The target was a CarD family transcriptional regulator from Eubacteriales.

Target sequence: MFHIGDQIVHPLHGAGVIEDIVERTIDGTPAQYYALRPAFGDTQLFIPVDSCEKLGIRPVCSRAQAEAFLHKLDDVARSEDKGWNQRYRENMLHIRSGDLLEVAQVVKNLAERDRERGLSTGEKKMLASAKQILASELAFSLGISPEEAGNLIRQRLCI

Starting nanobody, numbered sequentially along the chain: QWQLVESGGGLVQAGGSLRLSCTASGFSLRYLNVGWYRQTAGNEREWVAFIGFEGSTDYADSVKGRFTISRDNAKNTVYLQMNSLKPEDTAVYYCATGVKPRTKKPSPGGYWGQGTPVTVSS

Predicted complex (target, then binder):
Amino acid sequence: MFHIGDQIVHPLHGAGVIEDIVERTIDGTPAQYYALRPAFGDTQLFIPVDSCEKLGIRPVCSRAQAEAFLHKLDDVARSEDKGWNQRYRENMLHIRSGDLLEVAQVVKNLAERDRERGLSTGEKKMLASAKQILASELAFSLGISPEEAGNLIRQRLCI
Amino acid sequence: QWQLVESGGGLVQAGGSLRLSCTASGFSLRYLNVGWYRQTAGNEREWVAFIGFEGSTDYADSVKGRFTISRDNAKNTVYLQMNSLKPEDTAVYYCATGVKPRTKKPSPGGYWGQGTPVTVSS
């Protein structure tokens, strides 16, 4: 159960702040929704209160956890090349896991591939989403702007 | 508007000391690894000193024991204290962000300052 003002992470939309808890009726059934304000973008998201565990919604990590993660970033290396279909599926699973290191691995792999060979349209969108997810959580956990968080990621992953 | 600015260079006699500063504006150094480098005419930039965001330090053998790198996150500044200066230390000194801890190589995404010249006369 989250409260207004809580900072939470959506695995696909990134981190944001709960601004309200509202009732909405869909197909004649009233339900409670969190009104989430993401760190990036202007649009609120409405998340059913009773779907949070299923969706993988979690609290933003602590400052201590974010700093430990930064130490691990120095050791992130590009993973071995694989076939396109396998890479895409694995990257999607990593992003959906909500694990900071798994998302950072996706950012590293795709950014370096883009530099060397270019990315497909789908891969470019995936890279942009992974960067935003990672930057949004770090911004809240470290108390820095989303822009500063994006810069930090680029420099620490050497991309 | 993101800048690194070095300062504190100048002319000093051998055996003297200088303190260089590297200040960021428009972004925070708090969670970044920072390095000092130096360059003489006709040569590539040479790594001098490293400081990690957590405070770990490392030095090139040629300056170990004479130079000390430090950081003051409240002032958004990294310092290089240079003692017992030699004519061989004469160079333009640069700071950079995005420095890899193991290789001491700056990343392509890192920022560089414009440099501050240091001349050590004999």

All structures and binding changes described here were computed predictions, not measurements.

Glu54Thr in the binder produced tighter predicted binding than the starting design. In CDR2, Glu54 had rested against target His71, whereas the shorter, uncharged threonine only grazed it. This reduced contact did not explain the gain. The candidate became the current lead.

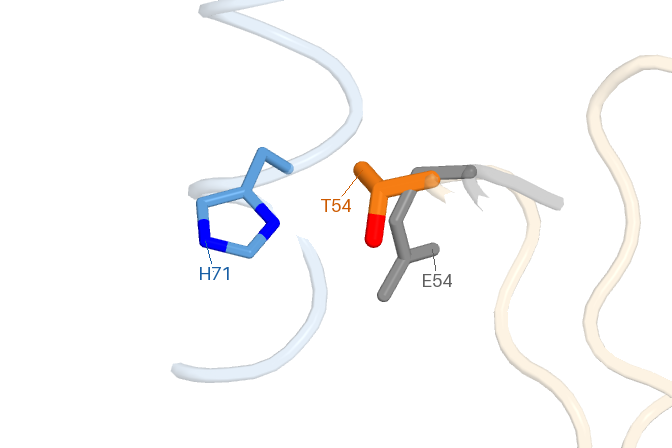
Glu54Thr beside target His71, with the old side chain in gray, the new one in orange and the target residue in blue. Dashes in these pictures mark polar contacts in a single prediction; only those that persist from model to model count as bonds in the text.

With Pro101Ala/Gly109Ser, the binder was expected to bind less tightly, and the current lead was retained. In CDR3, Pro101 had lain against target Asp74, but alanine found no lasting partner, and binder Asn33 lost its hydrogen bond to the same aspartate. Gly109 had bonded through its backbone to target Arg154; serine instead packed against target Arg154 and Gln155 and hydrogen-bonded to the Ile159 backbone. Binder Ser107 and Pro108 also gained contacts. The losses around Asp74 may have outweighed these additions, although neither substitution was tested alone.

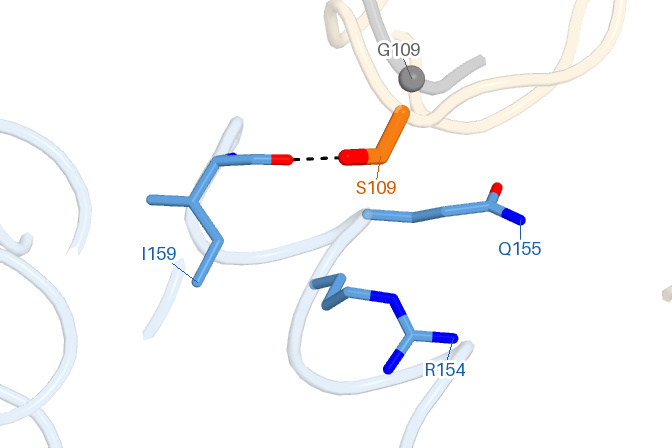
Gly109Ser with target Arg154, Gln155 and Ile159.

Predicted binding of the Asn33Tyr candidate was severely impaired, and it was set aside. Asn33, in CDR1, had hydrogen-bonded to target Asp74. Tyrosine kept that bond, added one to target Arg156 and packed against both residues, so the contacts did not account for the decline. One possibility was that the site accommodated a bulky ring poorly.

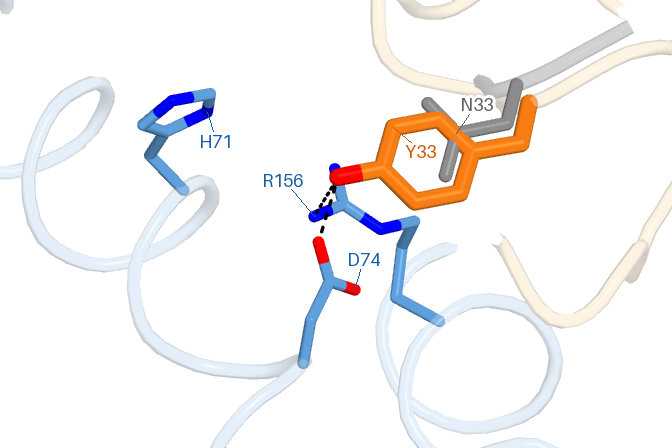
Asn33Tyr with target His71, Asp74 and Arg156.

Thr97Asn was tried next, and modelled binding dropped sharply. Thr97, in CDR3, had formed a hydrogen bond with target Gln155; with asparagine there, the binder could not be placed reliably on the target. Both side chains can form hydrogen bonds, which suggested that threonine's branched shape or the position of its hydroxyl mattered. Thr97 was kept.

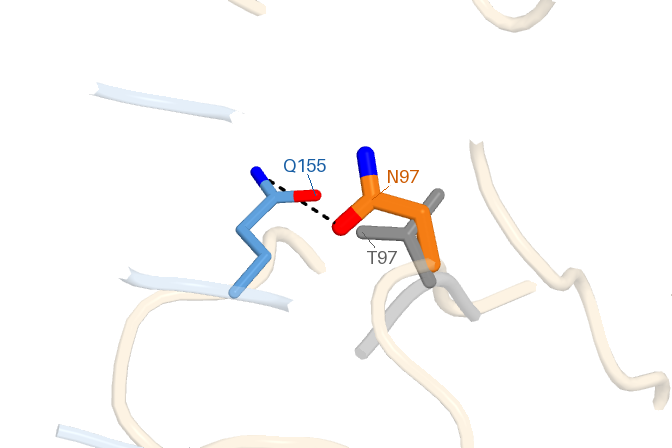
Thr97Asn with target Gln155.

Once Leu32Pro/Lys100Phe was made, the predicted interaction was weakened, and neither substitution was kept. In CDR1, Leu32 had touched target Gln155, while proline met Leu152 instead. In CDR3, phenylalanine lay against target Cys158 as lysine had. New contacts from binder Trp2 and Ser28 to target Glu148 did not compensate. Proline may have constrained CDR1 unfavorably, but its effect could not be separated from that of Phe100.

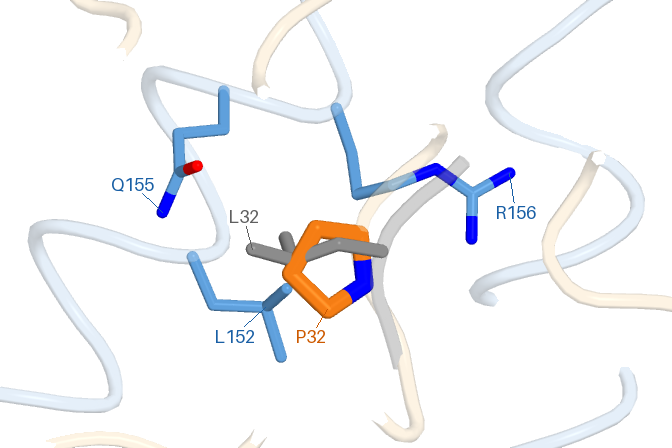
Leu32Pro with target Leu152, Gln155 and Arg156.

Introducing Asn33Asp lowered predicted binding, so Asn33 stayed. Aspartate formed a salt bridge with target Arg156, but replaced the hydrogen bond to target Asp74 with a close approach of negative charges. Elsewhere, packing against target Gln155 shifted from binder Tyr111 to Ser107. Because aspartate nearly matches asparagine in size, repulsion and the loss of the amide donor were plausible causes.

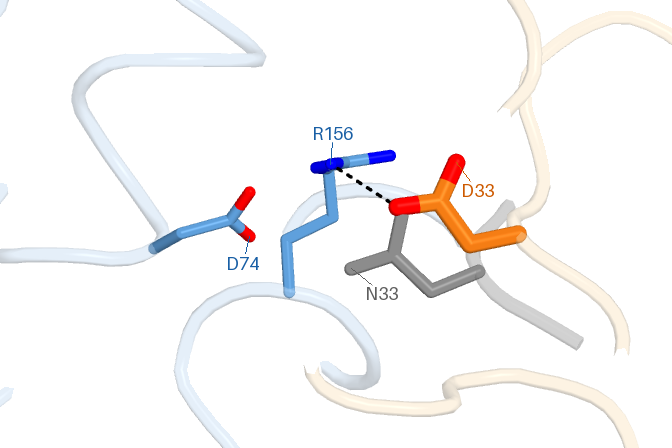
Asn33Asp with target Asp74 and Arg156.

Tyr31Asp gave looser computed binding than the current lead and was not adopted. Tyr31, in CDR1, had hydrogen-bonded to target Arg63 and Glu67 and nestled against Glu67, Leu70, Leu142 and Leu152. Aspartate retained only the contacts with Leu70 and Leu152 and a backbone hydrogen bond to target Arg156. A small, charged side chain probably suited this leucine-rich patch less well than an aromatic ring.

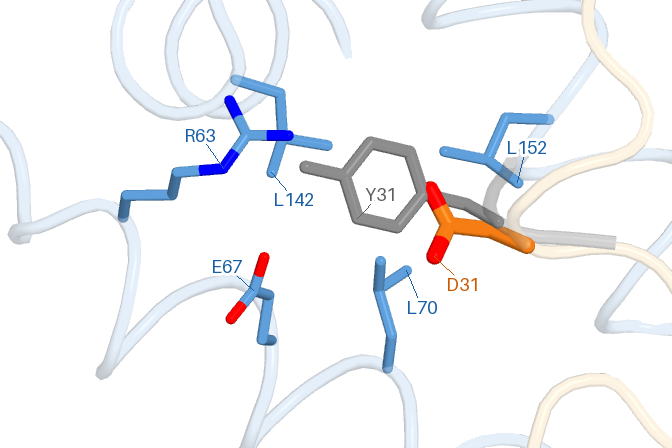
Tyr31Asp with target Arg63, Glu67, Leu70, Leu142 and Leu152.

With Ser28Asn/Gly98Thr, the binder was expected to bind far less tightly, and the pair was discarded. Ser28 in CDR1 had only brushed target Glu148, while the backbone of Gly98 in CDR3 had bonded to target Gln155. The candidate yielded no dependable bound structure. A branched side chain at position 98 might have disturbed that close backbone approach, though Asn28 could also have contributed.

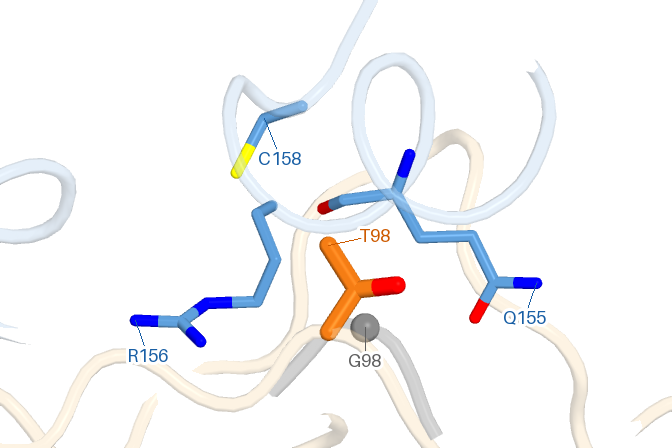
Gly98Thr with target Gln155, Arg156 and Cys158.

In predicted binding, the Tyr31Phe/Gly109Phe candidate was greatly impaired, leaving the current lead in place. Its position on the target was uncertain. Phenylalanine lacked the hydroxyl that Tyr31 had offered target Arg63 and Glu67, and a large ring at position 109 may have hindered the backbone bond to target Arg154. Either change, or both, could have been responsible.

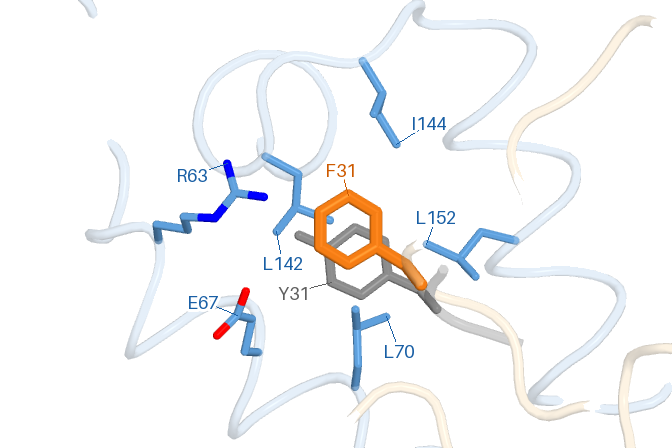
Tyr31Phe with target Arg63, Glu67, Leu70, Leu142, Ile144 and Leu152.

When Leu32His/Asn33Glu was tried, modelled binding fell steeply, and the candidate was dropped. The original CDR1 residues had packed against target Gln155 and hydrogen-bonded to target Asp74, respectively; no trustworthy arrangement emerged for their replacements. Repulsion between glutamate and Asp74 would have been consistent with Asn33Asp, but the histidine's share remained unknown.

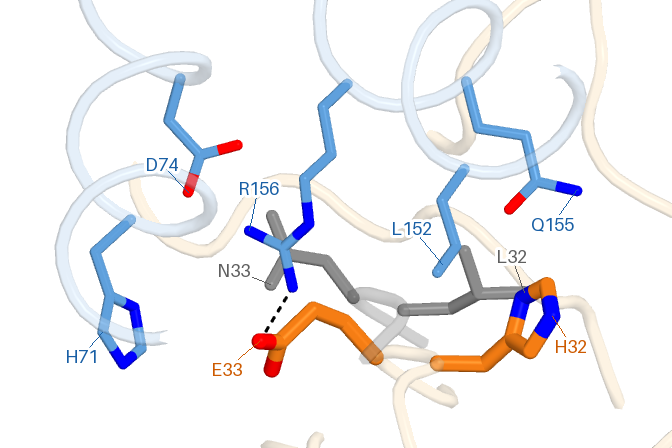
Leu32His/Asn33Glu with target His71, Asp74, Leu152, Gln155 and Arg156.

Once Tyr31Lys/Thr97His was made, the predicted interaction was badly undermined, and the current lead stood. The new contacts could not be assigned with confidence. The pair removed both the ring that had lain among the target's leucines and the hydroxyl that had bonded to target Gln155. The outcome agreed with the earlier single substitutions at these positions.

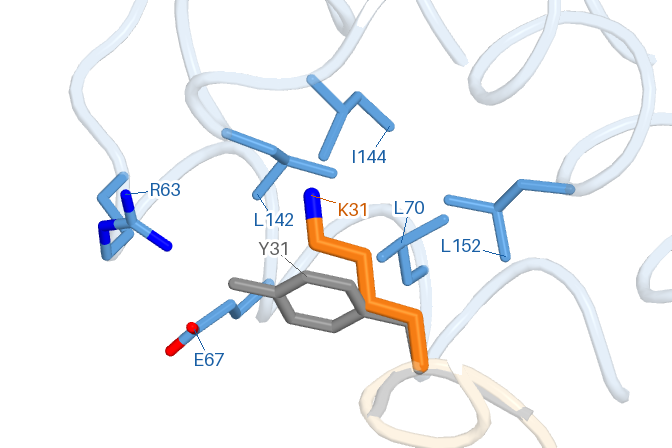
Tyr31Lys, laid onto the earlier design's pose, with target Arg63, Glu67, Leu70, Leu142, Ile144 and Leu152.

Introducing Pro101Asp/Gly110Asn reduced computed binding, and neither CDR3 change was carried forward. Asp101 did not maintain proline's contact with target Asp74, possibly because the like charges repelled. Gly110 had lightly touched target Arg154 and Gln155, and asparagine skimmed only Arg154. As with Ala101, lost contact with Asp74 accompanied the decline, but a second substitution again prevented firm attribution.

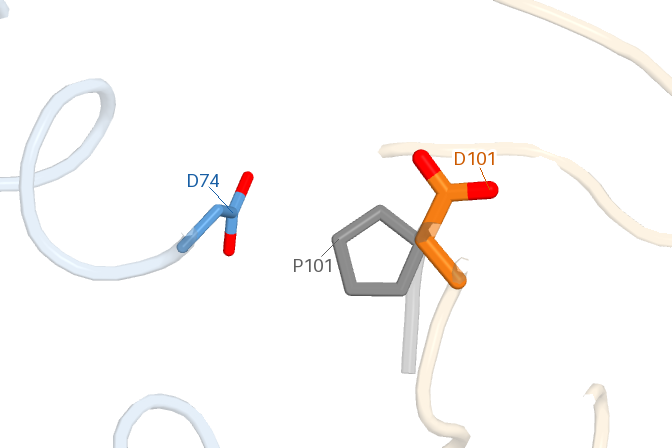
Pro101Asp with target Asp74.

Phe53Gln/Ser107Gly produced tighter predicted binding than the current lead and replaced it, with Thr54 retained. In CDR2, Phe53 had packed against target Leu70, His71 and Arg156. Glutamine preserved that packing while adding hydrogen bonds to Arg156 and to the target backbone at Glu67 and His71. In CDR3, Gly107 kept only a trace of serine's contact with target Cys158. The added polar bonds were a plausible source of the gain, although the glycine may also have helped.

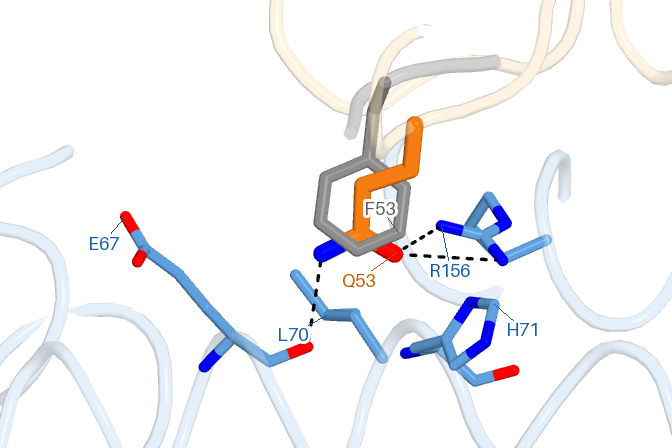
Phe53Gln with target Glu67, Leu70, His71 and Arg156.

With Pro101Arg, the binder was expected to bind more tightly, and this candidate became the current lead. Arginine lay against target Asp74 as proline had, and also formed a salt bridge with it. Charge complementarity probably explained the improvement, a reading consistent with the failure of alanine and aspartate to engage Asp74 from this position.

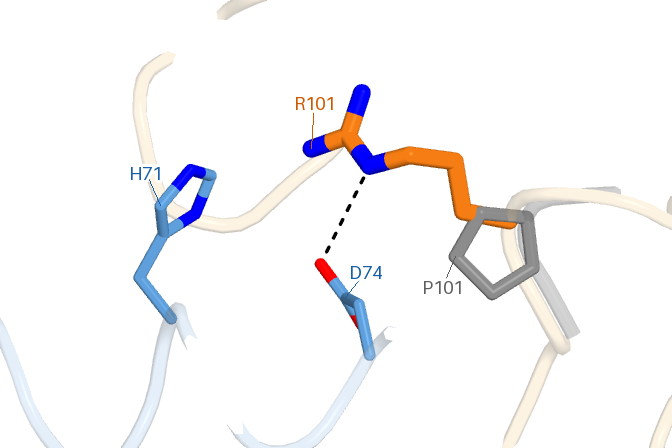
Pro101Arg with target His71 and Asp74.

Gln53Phe/Gly109Asn was then tried; modelled binding dropped, and the pair was not adopted. Phenylalanine again packed against target Leu70, His71 and Arg156, but glutamine's hydrogen bonds disappeared. Asn109 kept the backbone bond that glycine now made to target Gln155, added packing against target Arg154 and Ile159, and bonded to the Ile159 backbone. Binder Tyr111 also gained a hydrogen bond to target Asn151. The decline despite these additions supported a role for Gln53, without excluding a cost of replacing Gly109.

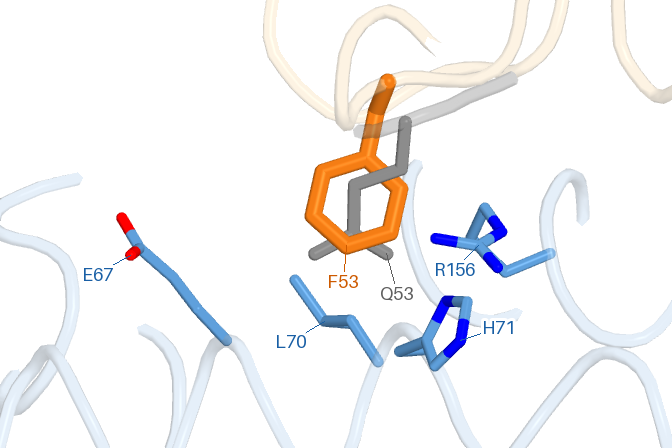
Gln53Phe with target Glu67, Leu70, His71 and Arg156.

The best design overall carried Phe53Gln/Glu54Thr/Pro101Arg/Ser107Gly. It was predicted to bind far more tightly than the starting nanobody, with a confidently modelled interface.

Final sequence: QWQLVESGGGLVQAGGSLRLSCTASGFSLRYLNVGWYRQTAGNEREWVAFIGQTGSTDYADSVKGRFTISRDNAKNTVYLQMNSLKPEDTAVYYCATGVKRRTKKPGPGGYWGQGTPVTVSS

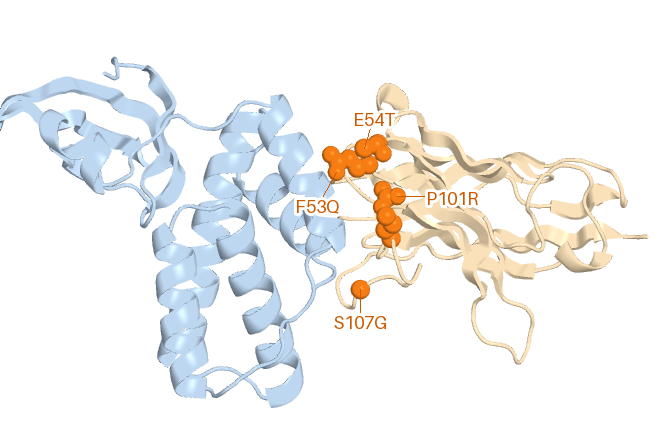
The whole final complex, with the target in pale blue, the binder in pale orange and the side chains that differ from the start as orange spheres.

Taken together, the predictions favored a binder that combined an aromatic anchor with well-matched polar groups along the target's helices. Tyr31 supplied the anchor, covering target Leu70, Leu142 and Leu152 while bonding to Arg63 and Glu67. Target Asp74 was best served by a neutral amide at binder position 33 and a positively charged arginine at 101. Near target His71, the preferred design had a glutamine at 53 that could both pack and hydrogen-bond, and a small, neutral threonine at 54. Target Gln155 was held by the binder's Thr97 hydroxyl, the backbones of Gly98 and Gly109, and packing from Leu32 and Tyr111.

The predictions argued against replacing Tyr31 or Thr97, placing acidic side chains near target Asp74, or putting a bulky ring at binder position 33. Candidates that replaced Leu32 or the glycines at 98, 109 and 110 also fared worse, though only paired substitutions tested those positions. Additional contacts alone were not a reliable sign of tighter predicted binding.